# Designing a minibinder for universal stress protein UspA

The target is UspA from the TACK group: MTRSFGVFKRILLAYDGSQHAKRALEVAVDLAKKYGARLYIVEVIDTATAFWGPGTHVPFDVIESMRRKAEADIAEAKARAESEGIQVEPAILEGDPAVVVVEYADREGVDLIVAGSRGLSTMKRVLLGSVSTGIVTHAKRPVLIVK

The starting binder: MKIIAINVFHMENRPSEILVHAESESLKRLALRAIREVARKLKADDIEIEEEGNKIVVKLYGKYGSFRGVFKFKRELQKRLEELLEEYRRRRRR

Modelled complex:
């Protein structure tokens, strides 16, 4: 029987396989281990910003390509977390990244959202990427941004 | 068009979900109609529809619970909803 200790029982990591996300993973794993928390590892298929020409729908072959990447990223992160004995709840979400991360966190009763300061497409001289900014702005829960 | 948003949540050990958020009760009823019509068209008998305030949660099991299946359902839903929204707007302009 394992009990969560302290404030954090359910920690969500927003992940995209970037170097900032990998650093965020290490922090989330450490916190989850110390608090006995369950770790939600989520990756978003961004249908709001990438590949958006005049059409209203992302082609399914693009969606499928993004899914395969997300599955690979999550599998790697999950294996890392499980090597430390952490219970992992993986998910692939689809939509506007900041919006769906916050929505999922609320629905799952997440106590802390962990994210990297920048993602794959964020320019290096930007302090916070658009996804991280959106999460901080809209989350009703504590947010930890990892540089 | 953010008056109705449709998102997919695909989780490992739970049914895939389509989350529909509508800005008004009339738009929510339009979305419910579209969901039921698509379910009939696709013969998706293995779904659950739950209403949570201004949101509709569609839980998909079986064939349409797979990643490919949930996106097929979403694509059909988007197409049908676009048709119904156009009819809805046309009536309001008259």
């Amino acid at each position: 029987m394992t009990r969560s200790f302290g404030v954090f029982k359910r920690i969500l990591l927003a992940y995209d396989g970037s170097q900032h996300a990998k650093r965020a993973l290490e922090v989330a794993v450490d916190l989850a281990k110390k608090y006995g928390a369950r770790l939600y590892i989520v990756e978003v298929i961004d249908t709001a910003t990438a590949f958006w020409g005049p059409g209203t729908h992302v082609p399914f072959d693009v969606i499928e390509s993004m899914r395969r990447k997300a599955e690979a990223d999550i599998a790697e992160a999950k294996a890392r977390a499980e090597s430390e004995g952490i219970q992992v709840e993986p998910a692939i979400l689809e939509g506007d990244p900041a919006v769906v991360v916050v929505e999922y966190a609320d629905r799952e009763g997440v106590d802390l959202i962990v994210a990297g300061s920048r993602g794959l497409s964020t320019m290096k001289r930007v302090l916070l990427g658009s996804v991280s900014t959106g999460i901080v702005t809209h989350a009703k829960r504590p947010v930890l941004i990892v540089k | 068009m953010k008056i109705i948003a449709i998102n997919v949540f695909h989780m490992e050990n739970r049914p895939s979900e389509i989350l529909v958020h509508a800005e008004s009760e009339s738009l929510k009823r339009l979305a419910l109609r579209a969901i039921r019509e698509v379910a009939r068209k696709l013969k998706a008998d293995d779904i659950e529809i739950e209403e949570e305030g201004n949101k509709i949660v569609v839980k998909l099991y079986g064939k349409y619970g797979s990643f490919r299946g949930v996106f097929k359902f979403k694509r059909e839903l988007q197409k049908r909803l676009e048709e119904l929204l156009e009819e809805y707007r046309r009536r309001r302009r008259r």

All structures here are computed, and the binding outcomes are predictions drawn from them, not measurements.

## The paired strands and the helix face

Phe9→Ile + Glu12→Leu + Phe71→Leu in the binder: keep or toss?

Prediction: Toss; binding worsens greatly. On the binder's first strand, Ile9 still meets target Leu93 and Tyr104 but, unlike phenylalanine, misses Val100 and Glu103. Leu12 gives up a loop salt bridge to target Lys78, and Leu71, on the second helix, loses target Phe60. Any of these losses could contribute. The starting binder remains the current lead.

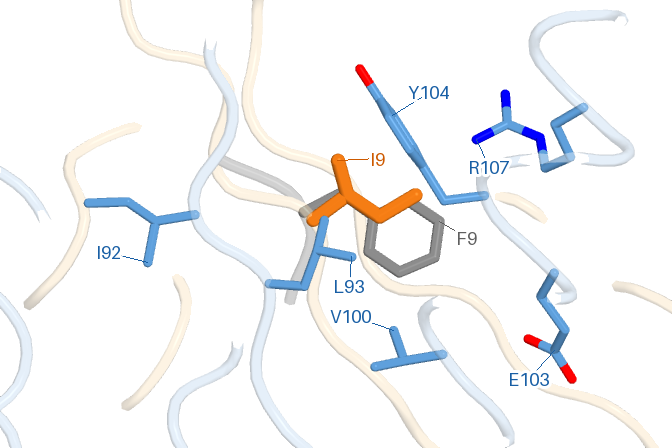
Phe9→Ile near target Leu93, Val100 and Tyr104, with the old side chain gray, the new one orange and target residues blue. Here and below, any dashes link polar atoms that lie close in one sampled model; a bond that most other predictions lack is treated as absent in the text.

How does Leu19→Val + Phe71→Ala affect the thermodynamic favorability of binding?

Prediction: It is essentially unaffected, and the current lead stays. Val19, on the second strand, only grazes target Glu103, while Ala71 keeps target Phe60 but loses Ile63 and Glu94. The extra hydrophobic bulk at these positions appears dispensable here.

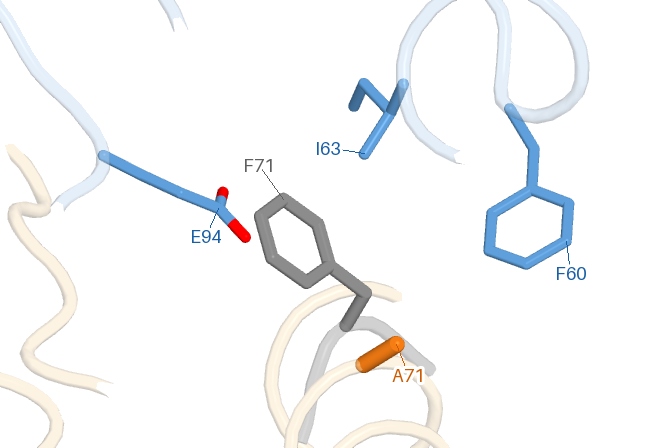
Phe71→Ala beside target Phe60, Ile63 and Glu94.

In which direction, if any, does His10→Tyr + Arg68→Met move binding?

Prediction: Upward; binding improves, and this candidate becomes the current lead. Tyr10 preserves the backbone hydrogen bond to target Ile92 and now rests against that residue, as does binder Phe67. Met68, like arginine, contacts target Phe60, although binder Phe71 loses it. Better burial of hydrophobic surface may explain the gain, but neither mutation is tested alone.

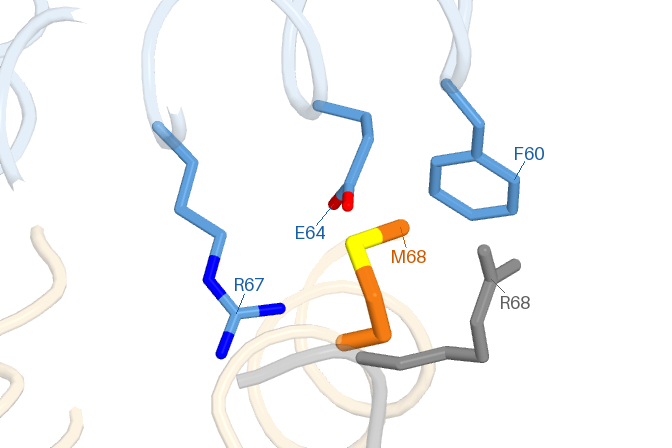
Arg68→Met beside target Phe60, Glu64 and Arg67.

With Val8→Ile + Arg75→Val, does the binder become less sticky toward the target?

Prediction: No, it becomes stickier, and both mutations carry forward. Ile8 maintains backbone pairing with target Glu94 and adds packing against it. On the second helix, Val75 keeps target His57 but gives up Phe60 and a hydrogen bond to the Val58 backbone, while binder Phe71 regains target Phe60. The new packing plausibly outweighs the losses.

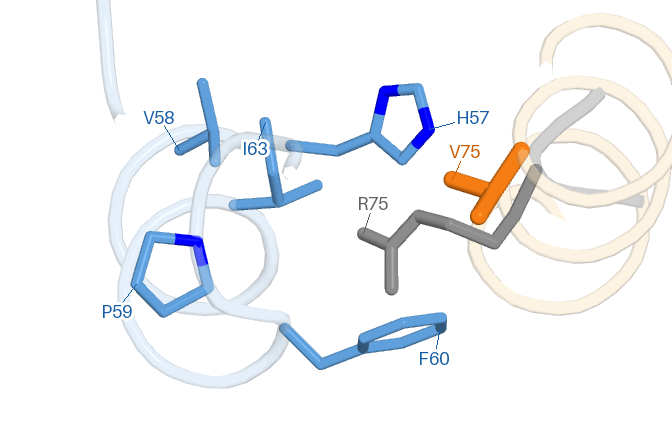
Arg75→Val near target His57, Val58 and Phe60.

How does Asn7→Gly + Phe9→Ile + Met68→Leu alter the interaction?

Prediction: It is greatly diminished, and the candidate is dropped. The binder cannot be placed reliably, so its new contacts are unknown. In the current lead, Asn7 bonds to the target's Glu94 backbone, Phe9 bridges a target strand and helix, and Met68 lies against target Phe60, Ile63 and Glu64. Disturbing them together may remove too much support.

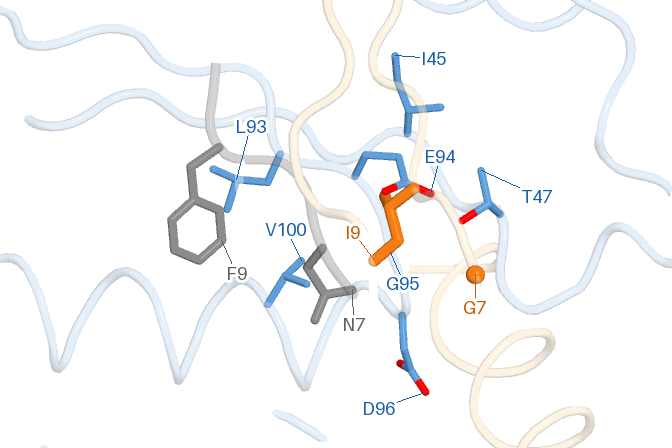
Phe9→Ile and Asn7→Gly, superimposed on the earlier design's pose, near target Leu93, Glu94 and Val100.

Ala5→Tyr + Met68→Leu: keep or toss, for binding?

Prediction: Toss; binding worsens. Tyr5, on the first strand, merely brushes target Val99. Leu68 retains target Glu64 but loses Phe60 and Ile63, suggesting that branched leucine fits this hydrophobic patch less well than flexible methionine.

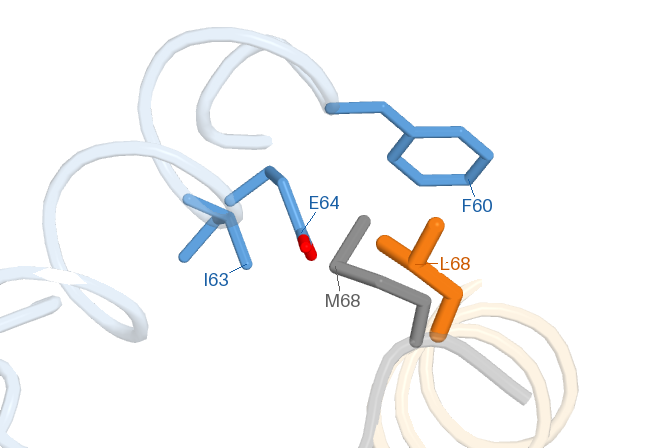
Met68→Leu beside target Phe60, Ile63 and Glu64.

What happens to the favorability of binding with His21→Ser + Val38→Thr + Phe71→Tyr?

Prediction: It goes up, making this candidate the current lead. Tyr71 keeps the ring against target Phe60 and Ile63 and adds a hydrogen bond to the target's Val58 backbone. Binder positions 21 and 38 make no lasting target contact before or after, so the new hydroxyl is the likeliest explanation, though it is not isolated.

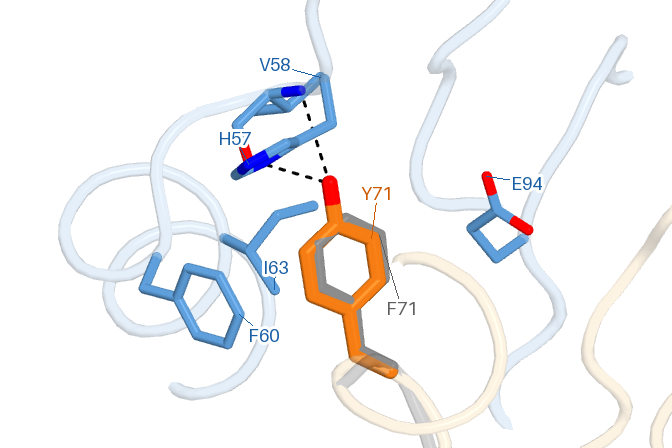
Phe71→Tyr near target Val58, Phe60 and Ile63.

Which way, if at all, does binding shift with Met11→Glu + Tyr71→Phe?

Prediction: Steeply downward, so the current lead stands. Phe71 forfeits the bond to target Val58. Glu11 adds contact with target Ala91 and hydrogen bonds to Tyr104, which loses its bond to binder Arg14. It also puts negative charge near target Glu108, and that repulsion probably compounds the missing hydroxyl.

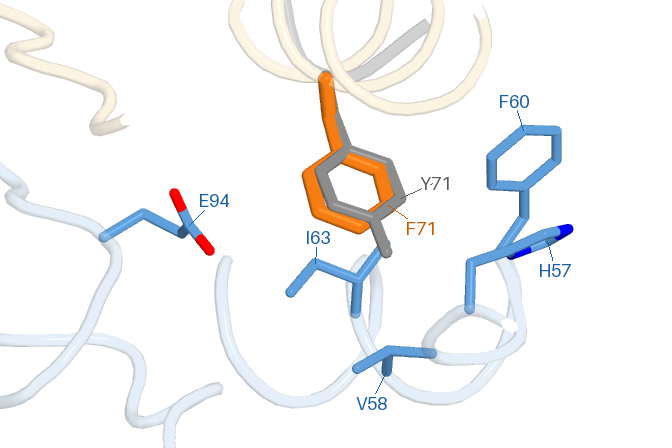
Tyr71→Phe near target Val58, Phe60 and Ile63.

## Along the target's strand edge

Does Ile6→Arg + Tyr10→Met make the binder less sticky?

Prediction: Yes, far less sticky, and neither mutation is kept. Arg6 forms a salt bridge with target Glu103, but binder Lys55 loses its own. Met10 loses both packing and backbone pairing with target Ile92, only skimming Pro90 and Ala91. A swapped salt bridge seems unable to offset loosened strand pairing.

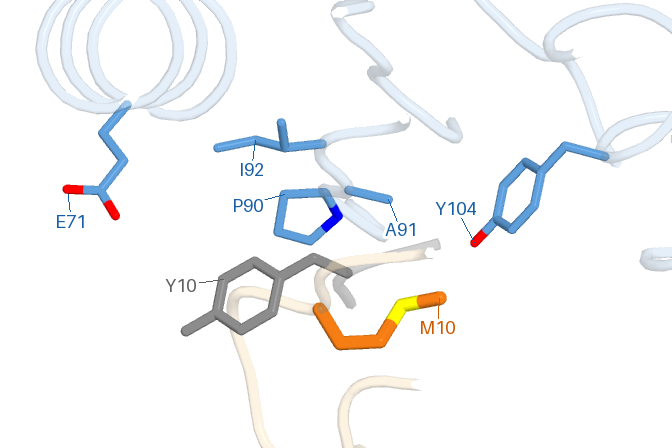
Tyr10→Met near target Pro90, Ala91 and Ile92.

What does Phe9→Ile + Met11→Phe + Tyr71→Ile do to the interaction?

Prediction: It is sharply diminished, leaving the current lead in place. Phe11 gains target Ala91, but Ile9 falls short of target Glu103 and Arg107, and the Ile71 side chain cannot hydrogen bond to target Val58. Binder Glu12 also loses target Lys78 and Pro90, so the cost may be spread across the interface.

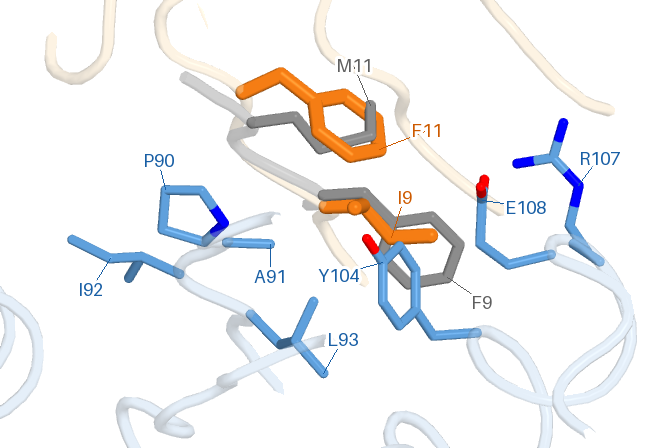
Phe9→Ile and Met11→Phe near target Ala91, Leu93, Tyr104 and Arg107.

Asn7→Gly + Glu52→Asp: keep or toss?

Prediction: Toss; binding weakens. Gly7 pairs with the target's Glu94 backbone but has no side chain to cover Val100. Asp52, on the third strand, retains the negative charge yet loses the salt bridge to target Arg107, presumably because it is one carbon shorter.

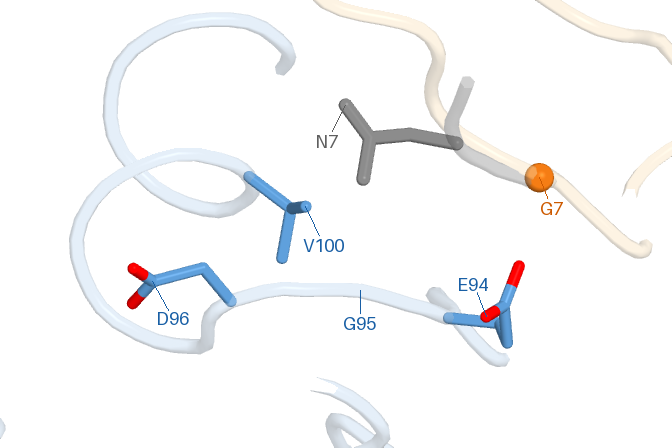
Asn7→Gly near target Glu94 and Val100.

## The patch around target Phe60 and Ile63

How does the favorability of binding respond to Ile8→Met + Phe67→His?

Prediction: It goes far down, and the candidate is discarded. Met8 still pairs with and touches target Glu94. His67 hydrogen bonds to target Arg67 but abandons Ile45 and Ile63, while neighboring binder Met68 loses target Ile63 and Glu64. A smaller, polar ring probably covers these isoleucines poorly.

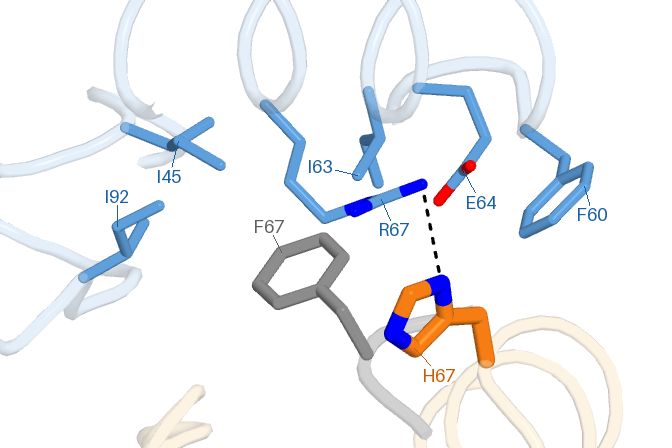
Phe67→His near target Ile45, Ile63 and Arg67.

For Glu17→Ala + Tyr71→Gln, what is the direction of any change in binding?

Prediction: Downward; binding deteriorates, and the current lead stays. Ala17 removes a salt bridge from the second strand to target Arg107. Gln71 still touches target Phe60 and Ile63 but bonds to Glu94 instead of Val58. Either the lost charge or the redirected bond could be responsible.

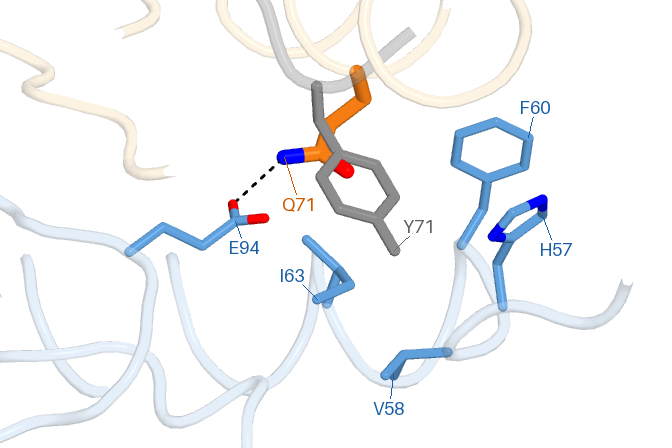
Tyr71→Gln near target Val58, Phe60 and Glu94.

Is the binder less sticky with Lys41→Glu + Met68→Phe?

Prediction: Yes, less sticky, so the pair is set aside. Position 41, on the first helix, makes no consistent target contact either way. Phe68 keeps target Phe60 but loses Ile63 and Glu64. Like leucine, the rigid ring seems to follow this surface less closely than methionine.

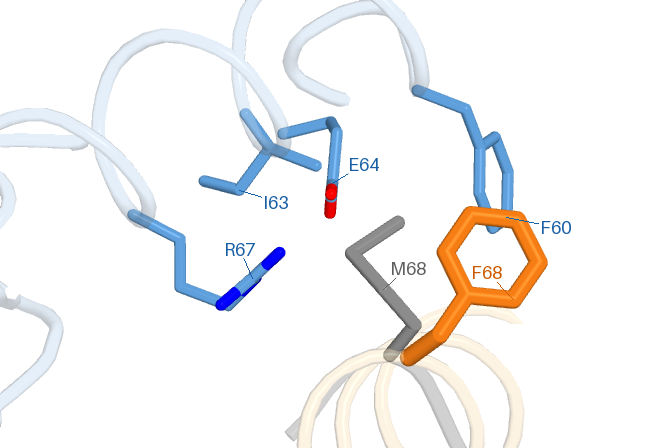
Met68→Phe beside target Phe60, Ile63 and Glu64.

## The target helix bearing Tyr104

How does Arg14→Glu + Leu19→Phe change the interaction?

Prediction: It is strongly diminished, and the current lead is retained. Phe19 meets the same target residues as leucine, Glu103 and Arg107, though the latter trades contact with binder Phe9 for Val57. In the loop, Glu14 loses arginine's hydrogen bond to target Tyr104 and salt bridge to Glu108. Reversing the charge near an acidic partner is the more likely cause.

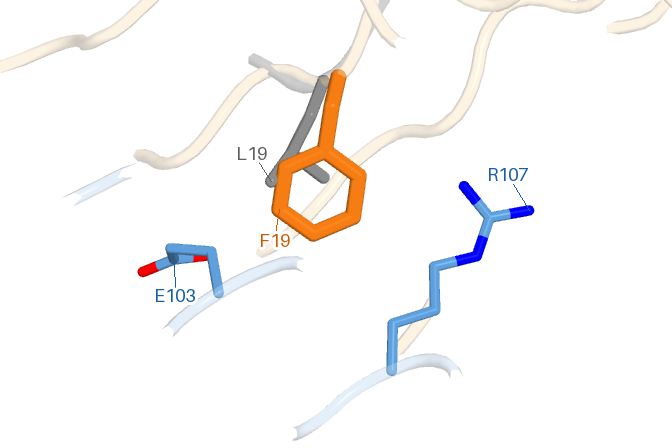
Leu19→Phe beside target Glu103 and Arg107.

Phe9→Ile + Phe67→Tyr + Lys74→Arg: keep or toss?

Prediction: Toss; binding becomes much worse. Arg74 preserves the salt bridge to target Glu94, but Ile9 again misses target Glu103 and Arg107, and Tyr67 loses target Ile45 and Ile63. Every candidate carrying Ile9 fares very poorly, which suggests that the ring matters, although other mutations always accompany it.

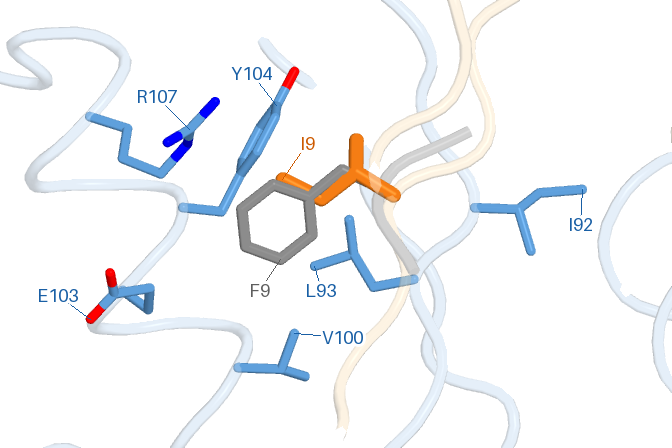
Phe9→Ile near target Leu93, Glu103, Tyr104 and Arg107.

## The whole interface

The best design carries Val8→Ile + His10→Tyr + His21→Ser + Val38→Thr + Arg68→Met + Phe71→Tyr + Arg75→Val. Its interface is confidently modeled, and it is predicted to bind far better than the start.

Its sequence: MKIIAINIFYMENRPSEILVSAESESLKRLALRAIRETARKLKADDIEIEEEGNKIVVKLYGKYGSFMGVYKFKVELQKRLEELLEEYRRRRRR

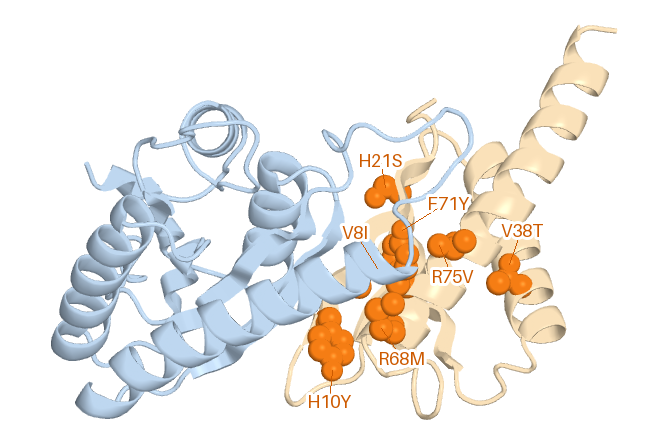
The final complex, with the target pale blue, the binder pale orange and side chains that differ from the start as orange spheres.

The predictions favor a binder strand that pairs with target Ile92 and Glu94, presenting Asn7, Ile8 and the aromatic Phe9 and Tyr10. On the binder's second helix, they favor nonpolar Phe67 against target Ile45 and Ile63, flexible Met68 along the target helix, and Tyr71 reaching the target's Val58 backbone, with small Val75 alongside. Around this core, they favor complementary charges: binder Glu12 for target Lys78, Arg14 for target Glu108, Glu17 and Glu52 for target Arg107, Lys55 for target Glu103, and Lys74 for target Glu94.

Because the mutations come in groups, each preference is an inference. With that caution, the predictions favor avoiding isoleucine at binder position 9, methionine at 10, acidic side chains at 11 and 14, polar rings at 67, and branched or aromatic replacements at 68.